# Binding the ADF-H domain of twinfilin with an antibody Fv

A helical methionine, approached by both antibody chains, sits at the centre of this site on the ADF-H domain of twinfilin from Aedes aegypti. Every structure and binding effect described here is computed, not measured.

Target sequence: QTGIKANAELLKFFGKCKDGKTRVLKVSIENEELALVDHKAVKKDWEKDYDALVKPLVEDDVPCYILYRLDYKIPTGYAWLLLSWVPEAATVRQKMLYASTKATLKLEFGSSNIKEEINATTKEETTLKGYQKHKI

Starting Fv: VH: QVELVQSGAEVKKPGESLKISCKGSGYSFTIVIVGWVRQAPGKGLEWMGIILMPSSYTRYSPSFQGQVTISADKSISTAYLQWSSLKASDTAMYYCARDSENTPSLAFFYWGQGTLVTVSS VL: DIALTQPASVSGSPGQSITISCTGTSSDVFDKNYFSWYQQHPGKAPKLMIYENSKRPSGVSNRFSGSKSGNTASLTISGLQAEDEADYYCSSLDTKTFLMVFGGGTKLTVL

Backbone model:
């Protein structure tokens, strides 16, 4: 439960990004709102896209959320991964902010669409290898 | 200049409710952590809990969970500490305190003047 | 069980150096966390003296220094003065649970 909600641009993009063309979006908390920072289109299958598209979005010491579309389907469309990047070096304010706002992000994006979740504190955990290790 | 101004001293009876306030000024209001600290007469400092403004995310010390409510109104830069039913053992000085920006851990750089709460028959 | 243990009291003579210790009960929690120290004179709000184990806020005398070794933090006051007579509290935050704890406090007497 948080007072921070998605801004209008992000809410609109949440609907639009499920059209099958978007592979990944980066969301951050800016100006007391969840905001769209960047997004990338589908290029290859989800495994081949993963490291190429996720690595540039993950900044050292700068928290963010990443919503990544997996190619398997569920009744509501495609399954999505939520990657919560909160590095160990983040400030205590940022750590609390991202921990407390994740539930709102999931609700506003569509909790039923998010089938997998990773809480990453190291860069290794943000890679495809990290995803595969998490799945065990 | 950062300043935290707390509401005035209170004299209450057991069973009464109370809400005390901590108003911040002297900084651009954004994301801040406000904490509440109790000090019973002649005793040490006890951390009661924190609130992350504006998200309303709260954490309570296990000793105070369910005993008090911490809340905030970011529109007036104010945090609150609230009891639904005071006990005599709630007699204490209550401080609010605020963090500073860009620190990796919580340290209270700014303190209110304290609110003395006396609960007696 | 998260707790910080401080001696109940310490004393020193003017001009001497004294050290107040603060030991956490679990090395896994406190080894990787930062400690802070607060000074409190009677009737006054606490004042932050040390944060991030060893950093001083603006306006705090360099006679106050902090250090950390493992789960033990230390506050050292050099050139002890009468006005240093106060209660001193350490604190730390568990960044995984966001639970904060104060030590029990140490009364410093300047003899």
């Amino acid at each position: 439960q948080t007072g921070i909600k998605a801004n209008a641009e992000l809410l609109k993009f949440f609907g639009k990004c499920k059209d099958g063309k978007t592979r990944v979006l980066k969301v951050s908390i800016e100006n007391e709102e969840l905001a769209l920072v960047d997004h990338k289109a589908v290029k290859k299958d989800w495994e081949k896209d993963y490291d190429a598209l996720v690595k540039p979005l993950v900044e050292d010491d700068v928290p963010c959320y990443i919503l990544y579309r997996l190619d398997y389907k569920i009744p509501t469309g495609y399954a999505w991964l939520l990657l919560s990047w909160v590095p160990e070096a983040a400030t205590v304010r940022q750590k609390m902010l991202y921990a407390s706002t994740k539930a709102t992000l999931k609700l506003e994006f569509g909790s039923s669409n998010i089938k997998e979740e990773i809480n990453a504190t190291t860069k290794e955990e943000t890679t495809l290898k990290g995803y595969q290790k998490h799945k065990i | 200049q950062v300043e935290l101004v707390q509401s005035g001293a209170e004299v209450k009876k057991p069973g009464e409710s109370l809400k005390i306030s901590c108003k911040g000024s002297g900084y651009s209001f954004t994301i801040v952590i406000v904490g509440w600290v109790r000090q019973a007469p002649g005793k040490g400092l006890e951390w009661m809990g924190i609130i992350l403004m504006p998200s309303s995310y709260t954490r309570y010390s296990p000793s105070f969970q369910g005993q008090v409510t911490i809340s905030a109104d970011k529109s007036i830069s104010t945090a609150y500490l609230q009891w639904s039913s005071l006990k005599a053992s709630d007699t204490a000085m209550y401080y609010c305190a605020r963090d500073s920006e860009n620190t990796p851990s919580l340290a209270f750089f700014y303190w209110g003047q304290g609110t003395l709460v006396t609960v007696s028959s | 069980d998260i707790a910080l243990t401080q001696p109940a009291s310490v004393s020193g003579s003017p001009g001497q150096s004294i050290t107040i210790s603060c030991t956490g009960t679990s090395s896994d929690v406190f080894d990787k966390n930062y400690f802070s120290w607060y000074q409190q004179h009677p009737g006054k709000a606490p004042k932050l003296m040390i944060y991030e184990n060893s950093k001083r806020p603006s306006g705090v005398s360099n006679r106050f220094s902090g250090s950390k070794s493992g789960n033990t933090a230390s506050l050292t006051i050099s050139g002890l003065q009468a006005e240093d007579e106060a209660d001193y509290y350490c604190s730390s935050l568990d960044t995984k649970t966001f639970l904060m704890v104060f030590g029990g406090g140490t009364k410093l007497t300047v003899l």

Binder residues carry HC (heavy chain) or LC (light chain), and unprefixed residues belong to the target. Numbering runs sequentially along each chain instead of following an antibody scheme.

The methionine, M96, is surrounded by HC I33, HC I50, HC L52, HC Y57 and LC F98. Salt bridges join R93 to HC D99 and E32 to HC K74.

## The helix around M96

HC L52, in CDR-H2, rests against M96 and L97. What does HC L52K do to the strength of the complex?

Prediction: It weakens it greatly. The variant cannot be placed reliably on the target, probably because a charge is costly to bury against two nonpolar side chains. The starting design remains the running best.

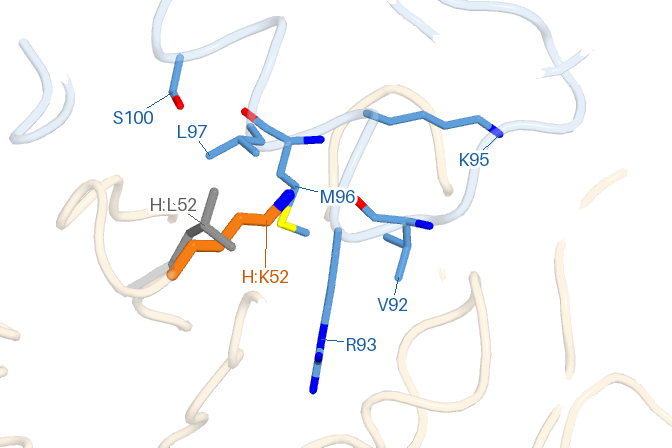
HC L52K, overlaid on the earlier pose near M96 and L97, with the old side chain gray, the new one orange and target residues blue. These views use one predicted model apiece and draw its polar contacts as dashes; the text goes by what most predictions agree on, which may be fewer bonds.

HC I31, in CDR-H1, touches L97 and has a backbone hydrogen bond with R93. What would you expect from HC I31D?

Prediction: Expect stronger binding, probably. The hydrogen bond stays and the L97 contact goes, while HC S55 reaches I4, HC N102 reaches R93, and HC P54 leaves E32. A negative charge may suit the neighbourhood of R93 even without a new salt bridge. This mutation is carried forward.

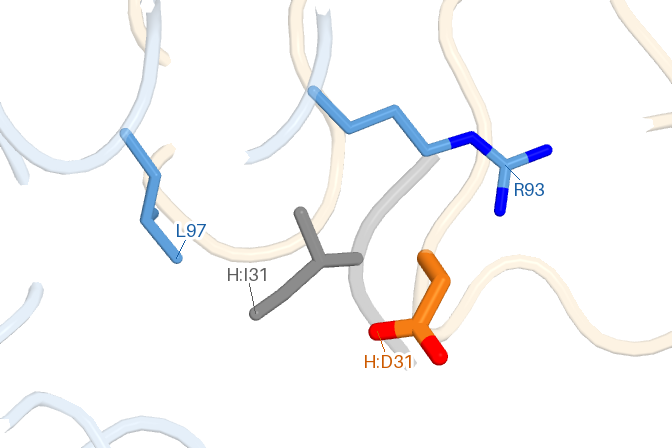
HC I31D beside target R93 and L97.

LC F98, in CDR-L3, lies across K95, M96 and A99. Would the LC F98Q variant outcompete the running best?

Prediction: No, plausibly it would lose by a wide margin. Glutamine touches only M96, and despite some new contacts elsewhere, the HC K74 salt bridge disappears. A polar amide seems a poor substitute for a broad nonpolar ring.

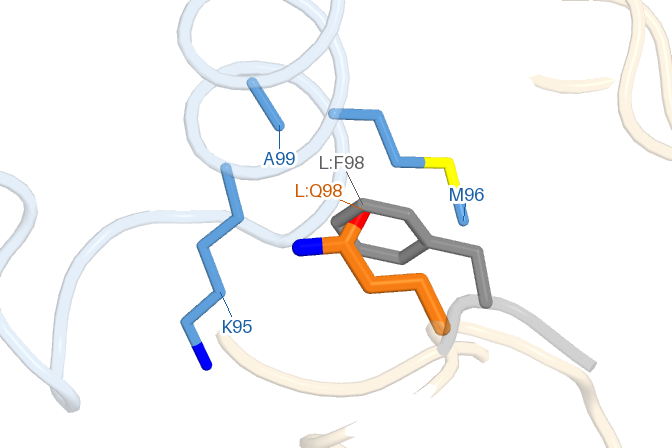
LC F98Q with target K95, M96 and A99.

## The CDR-H2 edge and the R93 side

HC S55, in CDR-H2, touches T2 and I4 and forms a backbone-to-backbone hydrogen bond with G3. How does HC S55N fare compared with the running best?

Prediction: It fares better. Asparagine gives up T2 and G3, keeps I4 and hydrogen-bonds to target S100. Elsewhere, HC V32 meets R93, HC I33 meets V92, and HC P104 gains a backbone hydrogen bond with K95. The longer polar side chain plausibly ties this loop to the helix. It joins HC I31D in the running best.

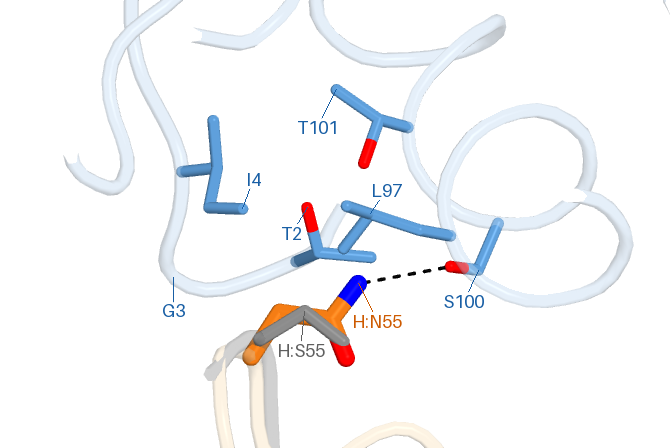
HC S55N among target T2, G3, I4 and S100.

HC S100, in CDR-H3, only grazes R93. Is HC S100W good or bad for binding?

Prediction: Neither good nor bad. The position gains a backbone hydrogen bond with R93, which HC N102 also touches. The large ring apparently finds little to lean on, and serine stays.

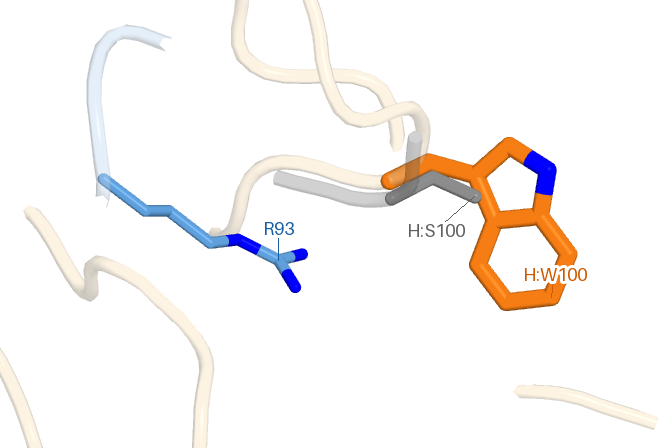
HC S100W near target R93.

HC N55 touches I4 and hydrogen-bonds to target S100. What is the binding outcome of HC N55R?

Prediction: A large reduction. Arginine contacts I4 and L97 and forms a salt bridge with E32, but HC K74 loses its own bridge there, and the bond to target S100 goes. The new charge pair probably just replaces an existing one at the cost of a useful hydrogen bond.

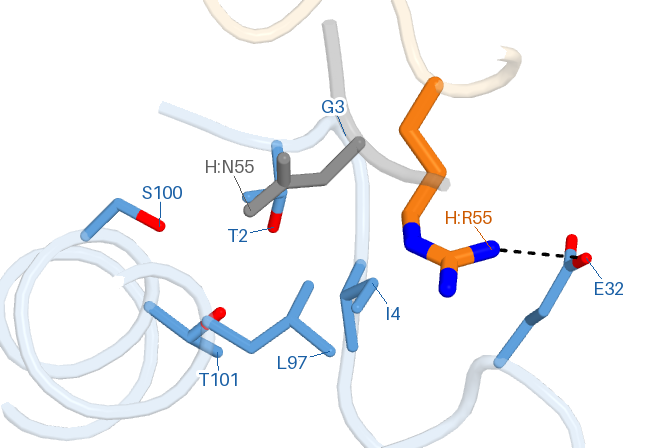
HC N55R with target I4, E32, L97 and S100.

HC S100 still lies at the fringe of R93. What does HC S100D do to the strength of the complex?

Prediction: It weakens it. HC D100, HC E101 and HC T103 gain backbone hydrogen bonds with R93, while HC V32 leaves R93 and HC I33 leaves V92. These contacts give no clear explanation, though a third acid between HC D99 and HC E101 may strain the loop.

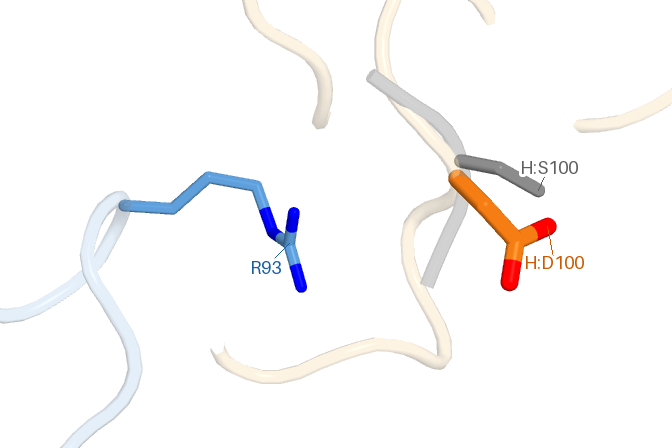
HC S100D near target R93.

## The aromatic contacts and their surroundings

HC Y57, in CDR-H2, now leans on target S100. What would you expect from HC Y57F?

Prediction: Expect roughly unchanged binding. Phenylalanine keeps that contact, and HC N55 adds a hydrogen bond to T101. The hydroxyl appears dispensable, but the running best keeps tyrosine.

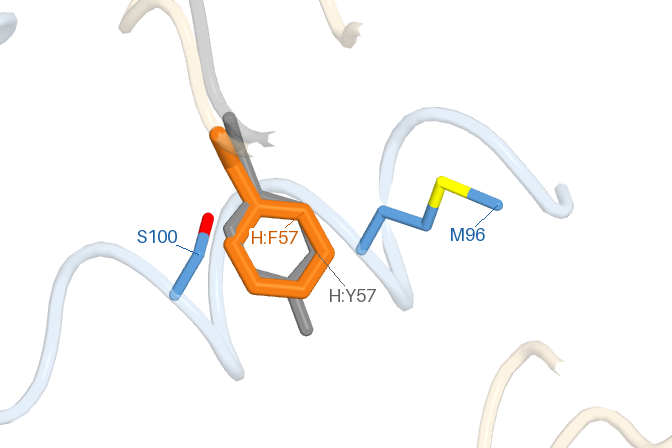
HC Y57F beside target M96 and S100.

LC F98 covers K95, M96 and A99. Would the LC F98Y variant outcompete the running best?

Prediction: No, plausibly it would lose. Tyrosine keeps K95 and M96 and hydrogen-bonds to the K95 backbone, but leaves A99. Accommodating the hydroxyl may shift the ring out of its snug fit.

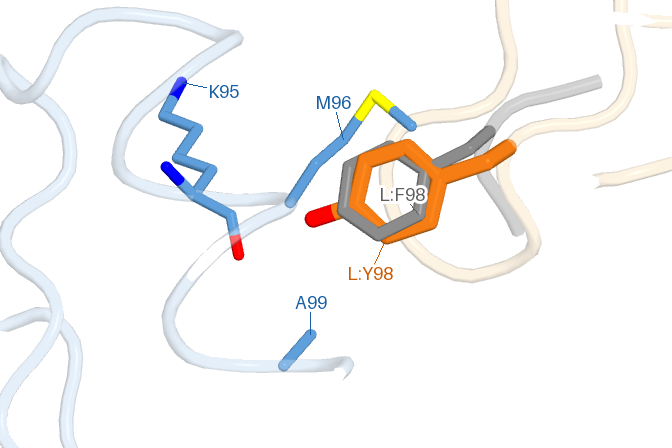
LC F98Y against target K95, M96 and A99.

LC F98M replaces the same ring over K95, M96 and A99 with a flexible nonpolar chain. How does this variant fare?

Prediction: It fares far worse than the running best. Methionine also touches K95 and M96 and misses A99. Since tyrosine costs less, aromatic shape probably matters beyond hydrophobicity alone.

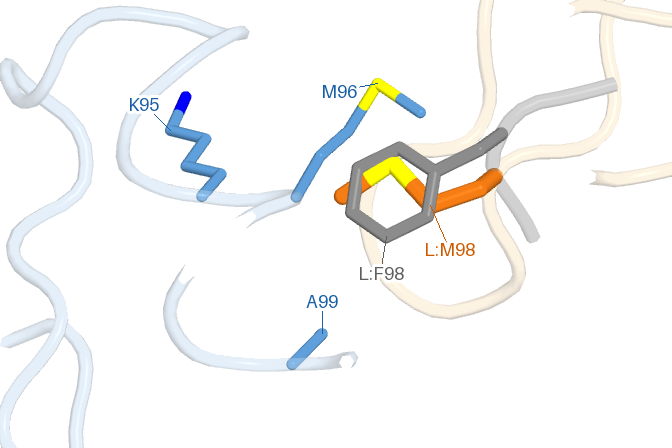
LC F98M with target K95, M96 and A99.

HC N102, in CDR-H3, just brushes T91 in the loop before the helix. Is HC N102D good or bad for binding?

Prediction: Neither. Aspartate hydrogen-bonds to T91 and touches R93, and HC N55 bonds to T101. However, HC V32 leaves R93 and HC P104 loses its bond with K95. The gains and losses may cancel, and the mutation is not kept.

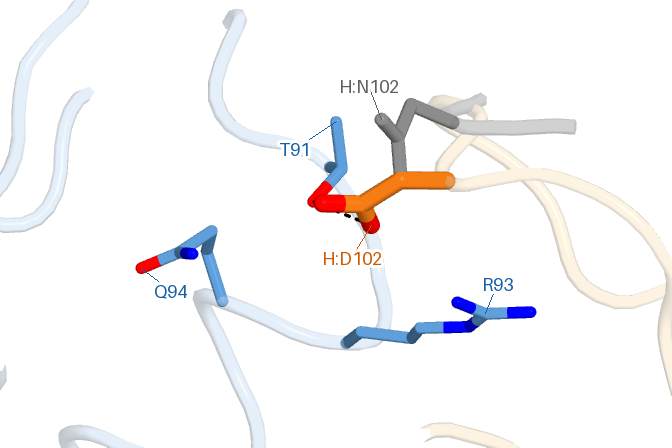
HC N102D near target T91, R93 and Q94.

HC Y57 rests against target S100. What is the binding outcome of HC Y57D?

Prediction: A reduction. Aspartate touches M96 and hydrogen-bonds to target S100, which probably fails to repay losing the ring and partly shielding a charge from water.

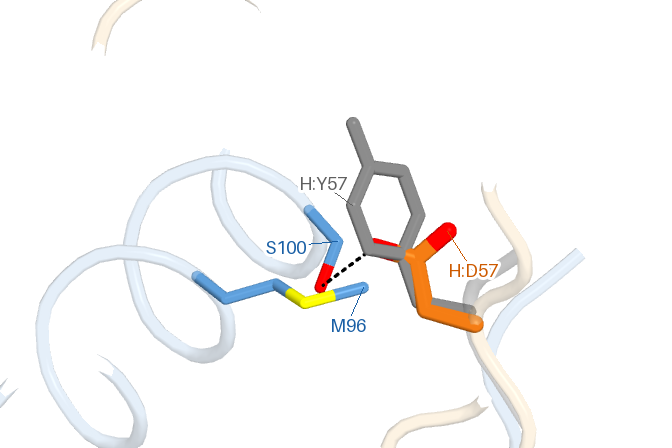
HC Y57D beside target M96 and S100.

HC Y57L puts a branched nonpolar side chain where tyrosine meets target S100. What does it do to the strength of the complex?

Prediction: It weakens it sharply. Leucine reaches T2, M96 and target S100, while HC N55 abandons I4 and target S100 to bond with E32. Of the replacements tried, only phenylalanine is tolerated, so a flat ring may help hold CDR-H2 in position.

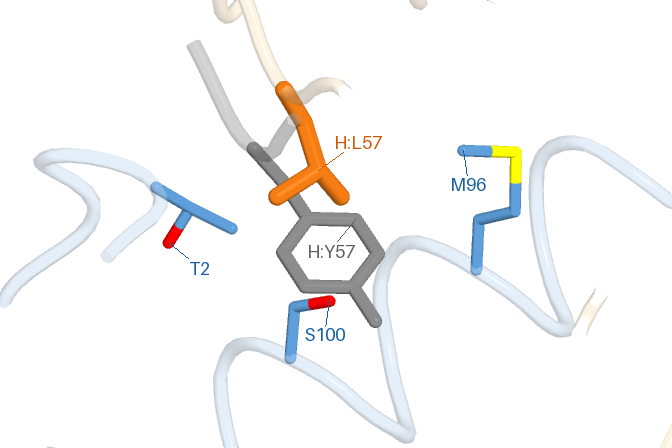
HC Y57L with target T2, M96 and S100.

## Along the flanks of the helix

HC V32, in CDR-H1, sits against R93. What would you expect from HC V32W?

Prediction: Expect weaker binding, likely. Despite its size, tryptophan hardly reaches R93, perhaps because it cannot fit where the compact valine does.

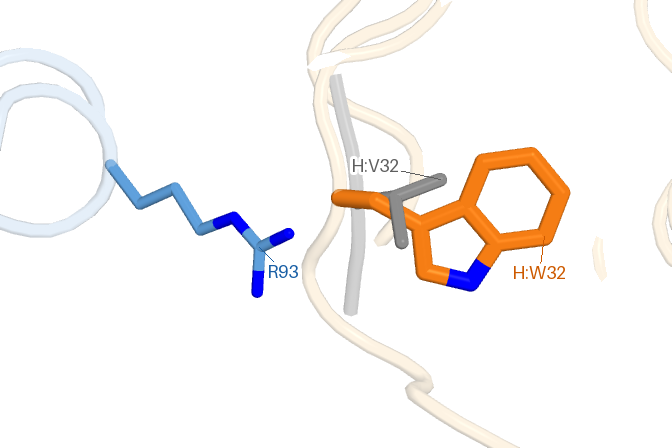
HC V32W near target R93.

HC N55 contacts I4 and bonds to target S100. Would the similarly sized HC N55L variant outcompete the running best?

Prediction: No, plausibly it would lose heavily. Leucine touches I4, E32 and L97, but its side chain cannot hydrogen-bond. As with arginine, both the bond to target S100 and the HC K74 salt bridge vanish, suggesting that this position suits a small polar group.

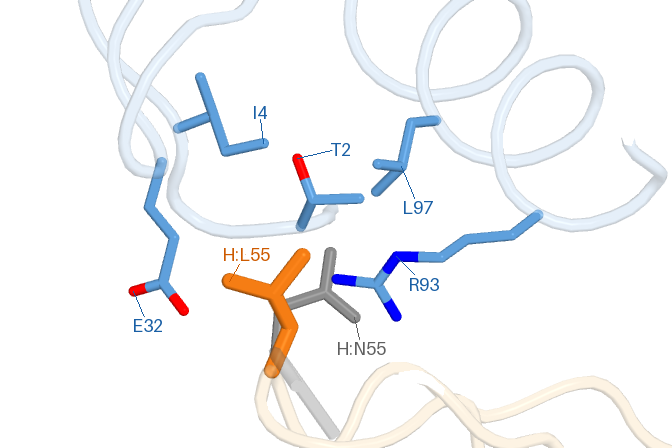
HC N55L near target I4, E32 and L97, with the earlier binder overlaid on the new pose.

LC F98 spans K95, M96 and A99. How does LC F98V fare compared with the running best?

Prediction: It fares much worse. No dependable bound arrangement emerges, so its contacts are unknown. Valine is presumably too short to cover the ring's patch.

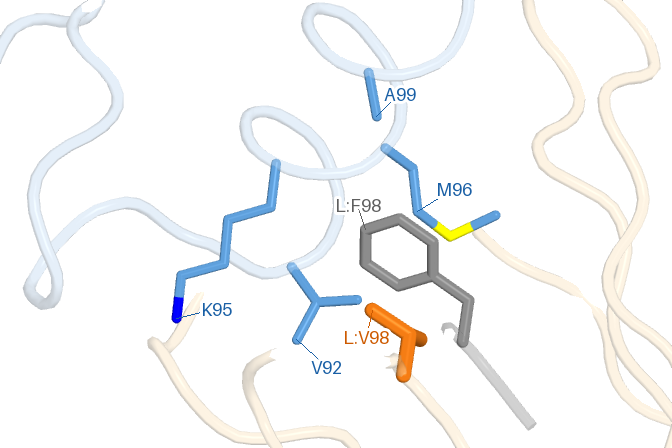
LC F98V with target V92, K95, M96 and A99.

HC P104, in CDR-H3, has a backbone hydrogen bond with K95. Is HC P104R good or bad for binding?

Prediction: Good. Arginine keeps that bond and reaches A89, while HC N55 gains a bond to T101. HC V32 leaves R93 and HC I33 leaves V92. With no new salt bridge, the benefit may come from longer reach or a freer backbone. This mutation is carried forward.

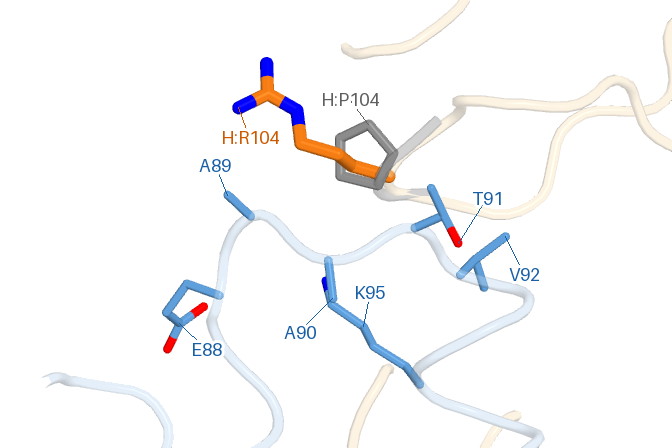
HC P104R among target E88, A89, V92 and K95.

## The whole interface

The overall best design is HC I31D/S55N/P104R, with LC unchanged. It is predicted to bind far better than the start.

Final Fv: VH: QVELVQSGAEVKKPGESLKISCKGSGYSFTDVIVGWVRQAPGKGLEWMGIILMPNSYTRYSPSFQGQVTISADKSISTAYLQWSSLKASDTAMYYCARDSENTRSLAFFYWGQGTLVTVSS VL: DIALTQPASVSGSPGQSITISCTGTSSDVFDKNYFSWYQQHPGKAPKLMIYENSKRPSGVSNRFSGSKSGNTASLTISGLQAEDEADYYCSSLDTKTFLMVFGGGTKLTVL

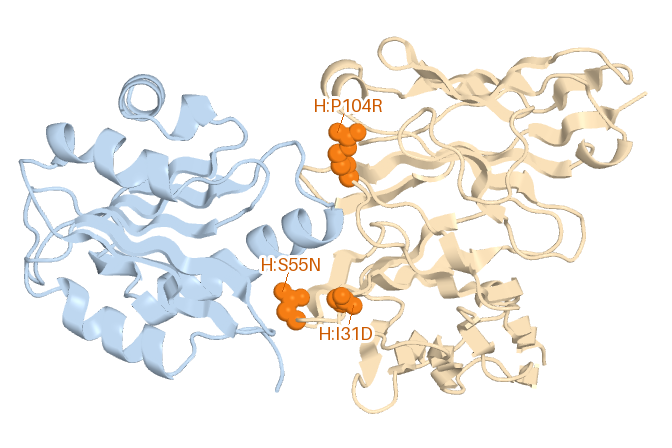
The final complex, with the target pale blue, the binder pale orange and side chains that differ from the start as orange spheres.

The predictions favor a nonpolar cradle for M96 and L97, built from HC I33, HC I50 and HC L52 and flanked by two rings. Phenylalanine does best at LC 98, while tyrosine or phenylalanine serves at HC 57.

Around this core, they favor asparagine at HC 55 for bonds to target S100 and T101, aspartate at HC 31 near R93, and arginine at HC 104 beside A89. The best model also retains the salt bridges from HC D99 to R93 and HC K74 to E32, plus the backbone bond between HC T103 and V92, though no variant tests those positions directly.

The predictions disfavor lysine in the core at HC 52, loss of either ring, a long charged or nonpolar side chain at HC 55, bulk at HC 32 and another acid at HC 100. An added hydrogen bond or salt bridge often brings no predicted gain when it displaces existing contacts.